User: How can an antibody grip a bacterial glutaredoxin where exposed hydrophobic side chains lie among polar and charged ones, mostly on helices?

Target: MKIQIYTTQICPFCTAAKQLLSSKALPFDEIKVDNNPNLRAEMERLSGQYTVPQIWVSGSHVGGYTDLVECDRSGRLDAMLDD

Starting Fv: VH: DVQLQESGPSLVKPSQTLSLTCSVTGDTKTVELWSWIRKFPGNRLEYMGFVDDEDDTEYNPSLKSRISITRDTSKNQYYLDLNSVTTEDTATYYCANYFGDYWGQGTLVTVSA VL: DIVLTQSPATLSVTPGNSVSLSCRASQSIAYLLHWYQQKSHESPRLLIKYGYIRASGIPSRFSGSGSGTDFTLSINSVETEDFGMYFCQQAADNIGTFGGGTKLEIK

Modelled complex:
Amino acid sequence: MKIQIYTTQICPFCTAAKQLLSSKALPFDEIKVDNNPNLRAEMERLSGQYTVPQIWVSGSHVGGYTDLVECDRSGRLDAMLDD
Amino acid sequence: DVQLQESGPSLVKPSQTLSLTCSVTGDTKTVELWSWIRKFPGNRLEYMGFVDDEDDTEYNPSLKSRISITRDTSKNQYYLDLNSVTTEDTATYYCANYFGDYWGQGTLVTVSA
Amino acid sequence: DIVLTQSPATLSVTPGNSVSLSCRASQSIAYLLHWYQQKSHESPRLLIKYGYIRASGIPSRFSGSGSGTDFTLSINSVETEDFGMYFCQQAADNIGTFGGGTKLEIK
């Protein structure tokens, strides 16, 4: 899928990001890093961030939940998905 | 669709344990986190806690060690136990999913001698 | 501790007019705020989730705005079925606390 999101279970910002994507009917791959230090380290290597969520759209790192909201409300999210 | 129904006693004596059951029917696979919320006289809502799909729980600190939320997946039920009740625990108790999309109809529990 | 302060405590409105209800958070919670309606003898009903996303089946006259610490629920052209209690809930903690509520009543 064009969207990937790294998450943990019981993560308010992760839940908010997924709800935003679902509200726009946008499919995504969820990558859960719970109890998986290698996968969490890979997320950090790819994003430069220790925290969840981390979101990619069409291969580009968008950032966390607040970055996703700004990306969406500016129209950039839709533009990235039209590529 | 998901339907939730609370059941249990409507009257509990002080110092006893309040025990409620939430029965869930319908498409239960769409709901993974289960919560209890209560509404006091005077329209104040209190989020009591939840249980997730790995039986991990989180509780409102105001309830400390008095609260226990458990579930039985074979029965599609989840439970609230509130220990050592006082008259201040008189409230309408709701079960709901964590995200607030589905609520039971509520059950009034009165704590009185 | 995240404290939500709702104002006004009571809001009187003539049907057909528009209103705005306020919820203020004691610290920034980004967009992590929900709005609920509760009429007498009914369960709470989710209206708006995550600041601005309308819940399924909620009429378009309801909208949410704001972020950070200041949030608004707007009801355009209030209908008679809209009277009742309105609560905000923060979603920044796993245990999301509620505001004290605003009563919307007929003027």
């Amino acid at each position: 899928m064009k969207i990937q999101i790294y998450t943990t279970q019981i993560c308010p910002f992760c839940t908010a990001a997924k709800q935003l994507l679902s509200s726009k009917a946008l499919p995504f791959d969820e990558i859960k890093v719970d109890n998986n230090p290698n996968l969490r380290a890979e997320m950090e290597r790819l994003s430069g961030q220790y925290t969840v969520p981390q979101i990619w759209v069409s291969g580009s790192h968008v950032g966390g939940y607040t970055d996703l909201v700004e990306c969406d409300r500016s129209g950039r999210l839709d533009a990235m998905l039209d590529d | 669709d998901v339907q939730l129904q609370e059941s249990g006693p409507s009257l509990v004596k002080p110092s006893q344990t309040l025990s409620l059951t939430c029965s869930v029917t319908g498409d239960t696979k769409t709901v993974e986190l289960w919560s209890w919320i209560r509404k006091f006289p005077g329209n104040r809502l209190e989020y009591m806690g939840f249980v997730d799909d790995e039986d991990d729980t989180e509780y409102n600190p105001s309830l400390k060690s008095r609260i226990s939320i458990t579930r039985d997946t074979s029965k599609n039920q989840y439970y609230l136990d509130l220990n050592s009740v006082t008259t201040e625990d008189t409230a309408t108790y709701y079960c709901a999913n964590y995200f607030g999309d589905y609520w039971g109809q509520g059950t009034l529990v009165t704590v009185s001698a | 501790d995240i404290v939500l302060t709702q104002s006004p405590a009571t809001l009187s409105v003539t049907p057909g007019n528009s209103v705005s209800l306020s919820c203020r958070a004691s610290q920034s919670i980004a967009y992590l705020l929900h709005w609920y309606q509760q009429k007498s003898h009914e369960s709470p009903r989710l209206l708006i989730k995550y600041g601005y996303i309308r819940a399924s089946g909620i009429p378009s006259r309801f909208s949410g705005s704001g972020s950070g610490t200041d949030f608004t629920l707007s009801i355009n052209s209030v209908e008679t079925e809209d009277f009742g209690m309105y609560f905000c809930q923060q979603a920044a903690d796993n245990i999301g606390t509620f505001g004290g509520g605003t009563k919307l009543e007929i003027k």

Expert: It must cover the greasy groups without stranding polar ones. Every structure and outcome here is computed, not measured. HC and LC mark the antibody's heavy and light chains, numbered sequentially; unmarked residues are the target's. The template is the best design so far.

User: LC Asp93 grazes Pro12. If LC Asp93→Thr were the only change, would binding stay the same?

Expert: Yes, predicted binding is about the same, and the template stays. Threonine also grazes Pro12, so the charge seems unimportant.

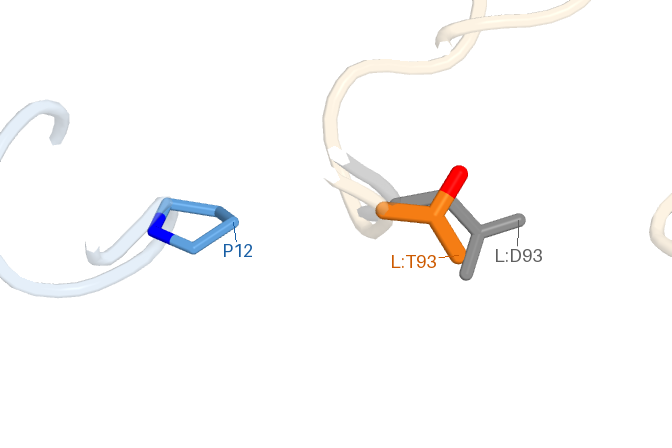
LC Asp93→Thr beside Pro12, with the old side chain gray, the new one orange and target residues blue. In every panel, a dashed line is a polar contact in that particular model; the text goes by what most predictions agree on, which may be fewer bonds.

User: HC Phe99 packs against Thr15. Does HC Phe99→Leu loosen the hold?

Expert: No, the modelled hold is firmer, making this the template. Leucine lightly touches Thr15 and Gln19; a smaller hydrophobe may fit this helix more easily.

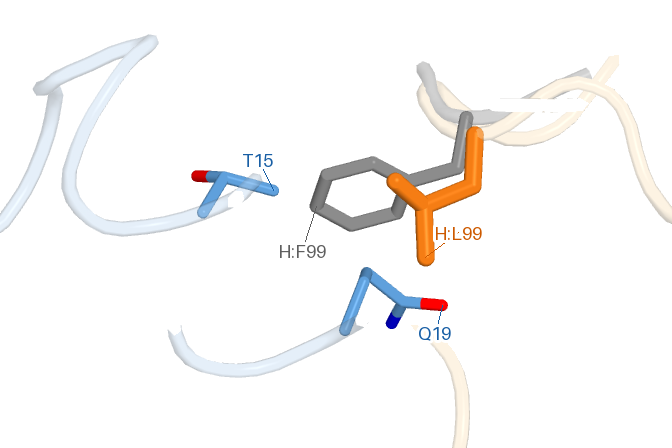
HC Phe99→Leu with Thr15 and Gln19.

User: Given those light contacts, would HC Leu99→Asn give me a better binder?

Expert: No, a worse one is predicted, so leucine stays. Asparagine brushes the same residues, but its amide may shed water without gaining hydrogen bonds.

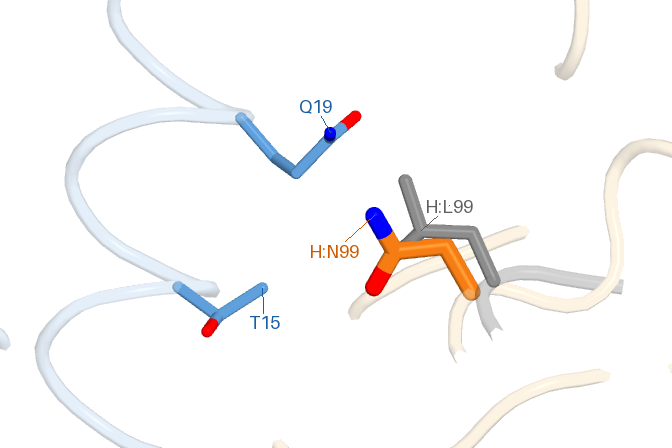
HC Leu99→Asn with Thr15 and Gln19.

User: LC Tyr50 lies against Thr15, Ala16 and Gln19. Any benefit from LC Tyr50→Phe?

Expert: None; it is a large predicted liability. Phenylalanine keeps those contacts, so they don't explain the loss. The missing hydroxyl presumably matters, though no partner is evident.

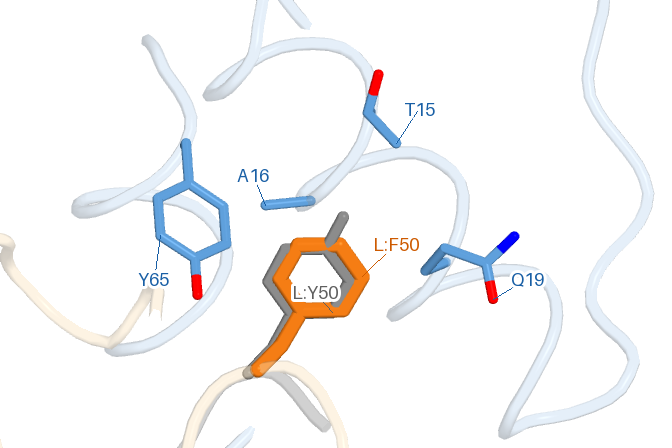
LC Tyr50→Phe with Thr15, Ala16, Gln19 and Tyr65.

User: LC Tyr31 rests on Tyr65 and Val69. How does LC Tyr31→Arg fare against the template?

Expert: Far worse, by prediction. The complex has no reliable pose, leaving arginine's contacts unknown. A flexible cation probably replaces a ring poorly on this hydrophobic patch.

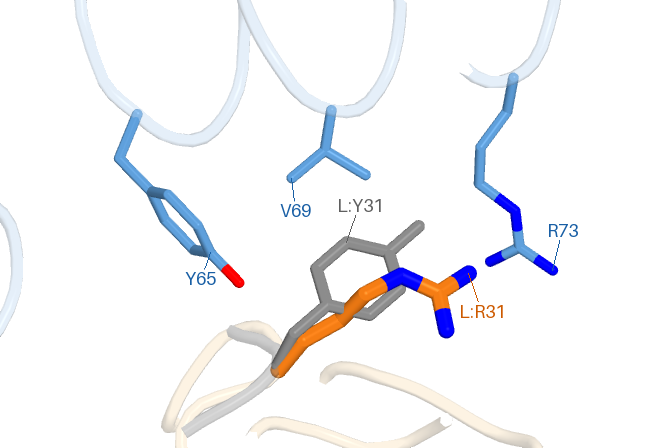
LC Tyr31→Arg, laid onto the earlier design's pose, with Tyr65, Val69 and Arg73.

User: LC Leu32 contacts Phe13 and Tyr65. With LC Leu32→Met alone, would binding be unchanged?

Expert: No, predicted binding rises greatly, and this becomes the template. Methionine keeps both contacts and adds Pro12 and Ala16, suggesting that its unbranched chain fills the space better. Elsewhere, HC Glu32 gains a salt bridge to Lys32, while LC Ala30 eases off Phe13.

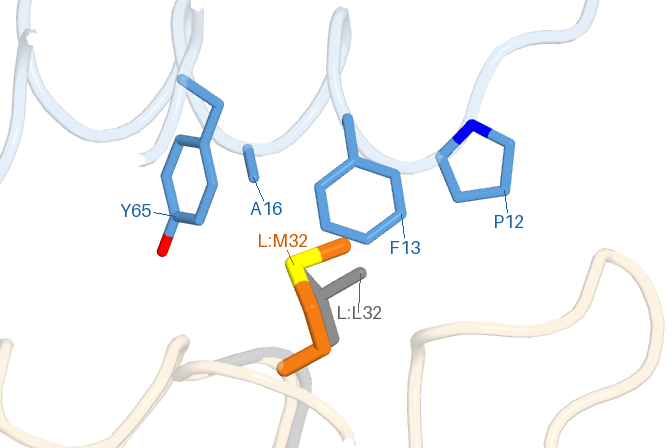
LC Leu32→Met with Pro12, Phe13, Ala16 and Tyr65.

User: HC Asp52 skims Gln9 and Ile10, HC Tyr98 skims Pro12, and LC Ile53 packs against Leu20 and Ser23. Does HC Asp52→Ser/HC Tyr98→Gln/LC Ile53→Met weaken the grip?

Expert: No, the computed grip is firmer, and all three carry forward. Serine grazes Ile10, glutamine has no stable contact, and methionine keeps only Leu20. HC Glu32 switches its salt bridge to Lys18, HC Glu54 replaces HC Asp53 in hydrogen bonding to Gln9, and HC Asp56 settles against Ile10. That rearrangement may help, but no single mutation can be credited.

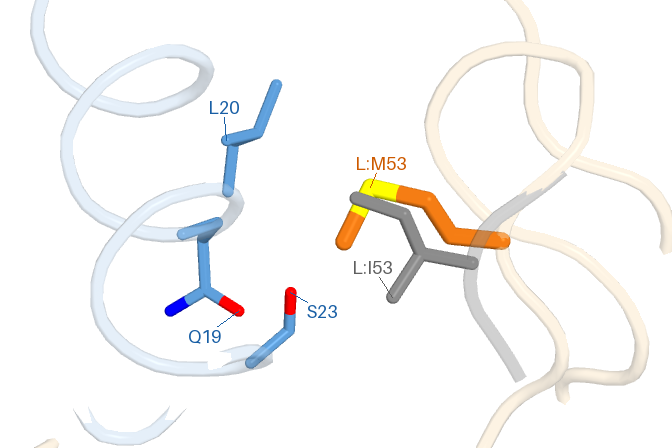
LC Ile53→Met with Gln19, Leu20 and Ser23.

User: With HC Asp56 now against Ile10, would HC Asp56→Glu make a better binder?

Expert: No, an equivalent one is expected, so aspartate stays. Glutamate also packs against Ile10, and its extra methylene apparently adds little.

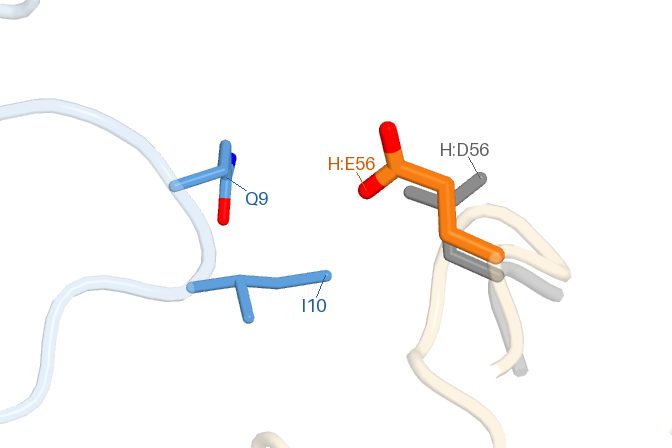
HC Asp56→Glu with Gln9 and Ile10.

User: HC Phe50 packs against Ile10, HC Ser52 grazes it, and LC Ala30 grazes Phe13 and Thr66. Any gain from HC Phe50→Tyr/HC Ser52→Ile/LC Ala30→Tyr?

Expert: None; the predicted loss is large. Isoleucine presses on Gln9 and Ile10, and LC Tyr30 on Phe13 and Thr66, but HC Tyr50 hardly reaches Ile10. The Lys18 salt bridge, Gln9 hydrogen bond and HC Asp56 packing disappear. Added bulk may displace the heavy chain, though the individual effects are inseparable.

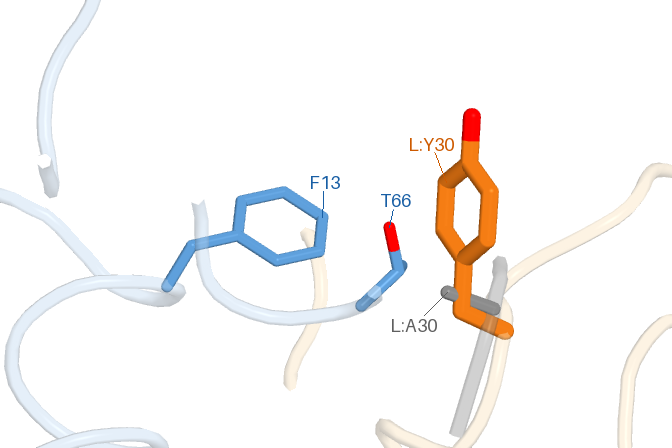
LC Ala30→Tyr with Phe13 and Thr66.

User: HC Glu54 hydrogen bonds to Gln9. How does HC Glu54→His compare?

Expert: About equally in the prediction, leaving the template unchanged. Histidine merely brushes Gln9, so that bond seems worth little, perhaps because water competes for it.

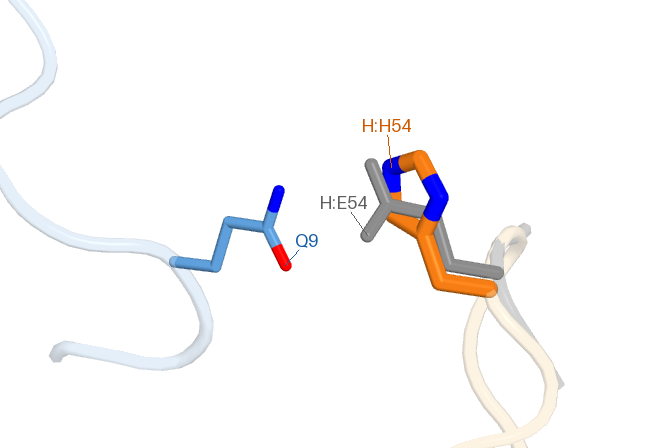
HC Glu54→His with Gln9.

User: LC Tyr52 lies on Val69 and Arg73. Would LC Tyr52→Leu leave binding as it is?

Expert: No, predicted binding falls. Leucine loses Val69 and only skims Arg73, probably lacking the ring's reach and flat face. The Gln9 bond and LC Met53's packing on Leu20 also go, and HC Glu32 nears the like-charged Glu30.

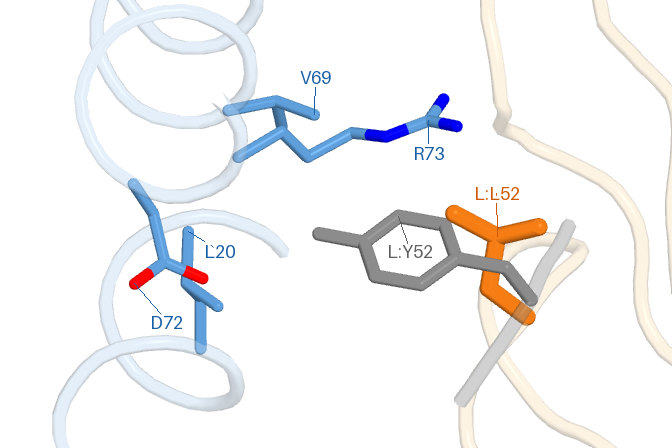
LC Tyr52→Leu with Leu20, Val69, Asp72 and Arg73.

User: LC Ala92 sits against Phe13. Does LC Ala92→Val reduce the hold?

Expert: No, the modelled hold is essentially unaffected, and alanine stays. Valine still meets Phe13, although the Gln9 bond lapses. Either small hydrophobe seems sufficient.

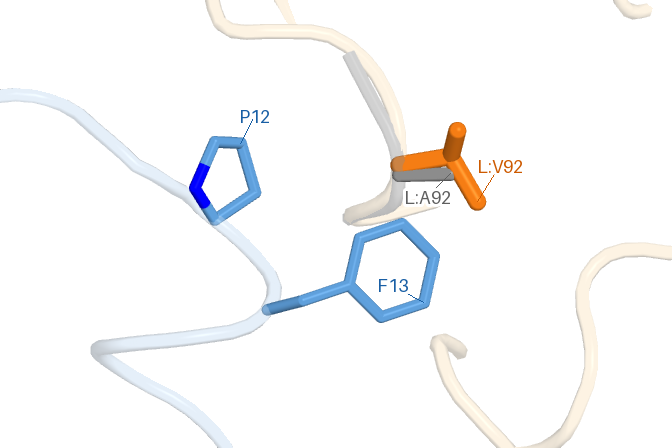
LC Ala92→Val with Pro12 and Phe13.

User: Returning to the Gln9 hydrogen bond, would HC Glu54→Thr improve the binder?

Expert: No, it is predicted to be equivalent, so glutamate remains. Threonine, like histidine, just grazes Gln9, again suggesting a dispensable bond.

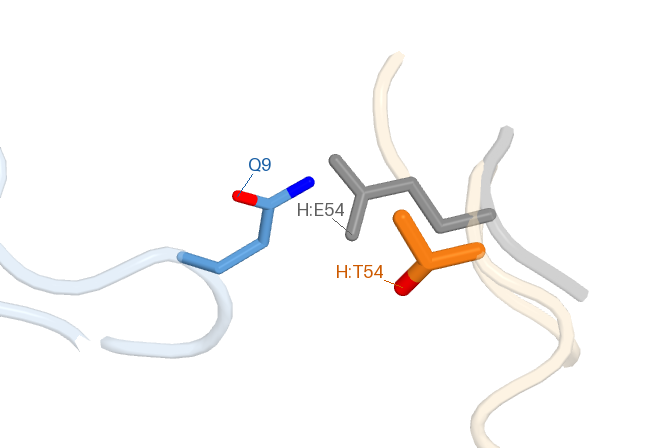
HC Glu54→Thr with Gln9.

User: HC Leu33 brushes Ile10, LC Tyr31 covers Tyr65 and Val69, and LC Tyr52 covers Val69 and Arg73. Any benefit from HC Leu33→Met/LC Tyr31→Ile/LC Tyr52→Asp?

Expert: None; predicted binding is far worse. Methionine packs against Ile10, but isoleucine keeps only Tyr65, and aspartate grazes Arg73 without a salt bridge. LC Met53 slips from Leu20 to Ser23, HC Ser52 meets Gln9 as HC Glu54 lets go, and HC Glu32 approaches Glu30. Uncovering Val69 plausibly hurts, though no mutation is isolated.

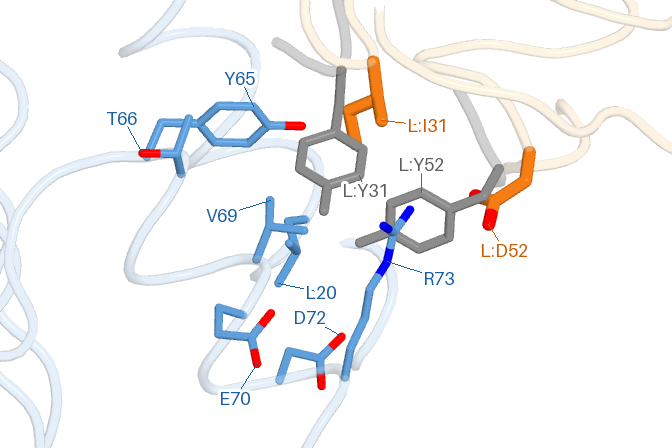
LC Tyr31→Ile/LC Tyr52→Asp with Leu20, Tyr65, Val69 and Arg73.

User: LC Asn94 lightly touches Ile10 and Pro12 in the template. How does LC Asn94→Leu fare?

Expert: About equally, as computed, so asparagine stays. Leucine packs against both while the Gln9 bond is lost. The contacts don't explain why closer packing brings no gain.

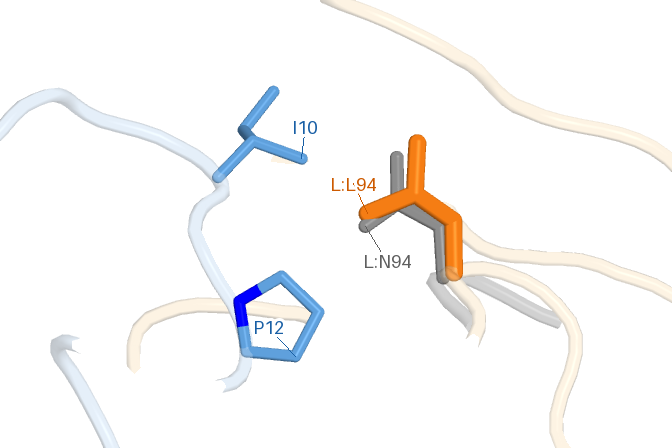
LC Asn94→Leu with Ile10 and Pro12.

User: HC Asp56 contacts Ile10, LC Met53 contacts Leu20, and LC Asp93 skims Pro12. Would binding stay the same with HC Asp56→Glu/LC Met53→Ile/LC Asp93→Thr?

Expert: Yes, predicted binding is similar, and the template stands. Glutamate and threonine keep those contacts, while isoleucine touches Leu20 and Ser23. Since the other two mutations were each neutral alone, LC position 53 probably accepts either hydrophobe.

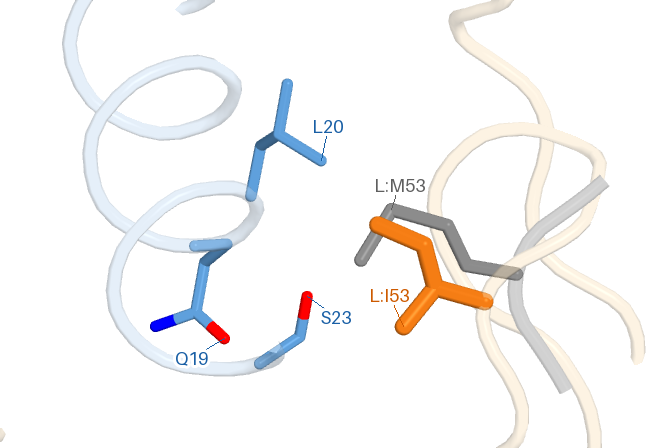
LC Met53→Ile with Gln19, Leu20 and Ser23.

User: Which design is best overall?

Expert: The one carrying HC Asp52→Ser/HC Tyr98→Gln/HC Phe99→Leu/LC Leu32→Met/LC Ile53→Met. It is predicted to bind far better than the starting Fv, with a confidently modelled interface.

Final Fv: VH: DVQLQESGPSLVKPSQTLSLTCSVTGDTKTVELWSWIRKFPGNRLEYMGFVSDEDDTEYNPSLKSRISITRDTSKNQYYLDLNSVTTEDTATYYCANQLGDYWGQGTLVTVSA VL: DIVLTQSPATLSVTPGNSVSLSCRASQSIAYMLHWYQQKSHESPRLLIKYGYMRASGIPSRFSGSGSGTDFTLSINSVETEDFGMYFCQQAADNIGTFGGGTKLEIK

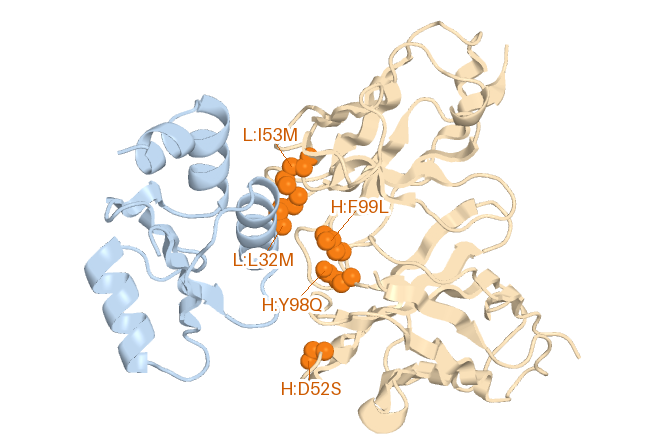
The final complex, with the target pale blue, the binder pale orange and side chains that differ from the start as orange spheres.

User: What does this target want from a binder?

Expert: The predictions favor hydrophobic and aromatic packing, mainly from the light chain. They prefer flexible LC Met32 among Pro12, Phe13, Ala16 and Tyr65; LC Tyr31 and LC Tyr52 over the surface spanning Tyr65, Val69 and Arg73; and LC Tyr50, hydroxyl included, against Ala16 and Gln19. At HC position 99, leucine beside Gln19 beats both phenylalanine and asparagine.

HC Phe50 on Ile10, a hydrophobe at LC position 53 on Leu20, and the untested polar pairs of LC Lys49 with Gln19 and HC Glu32 with Lys18 support that core. HC positions 54 and 56 and LC positions 92 to 94 tolerate the substitutions tried, without gain.

The predictions argue against replacing those three light-chain tyrosines, putting a polar amide at HC position 99, or adding bulk around Ile10 and Phe13 at several positions at once.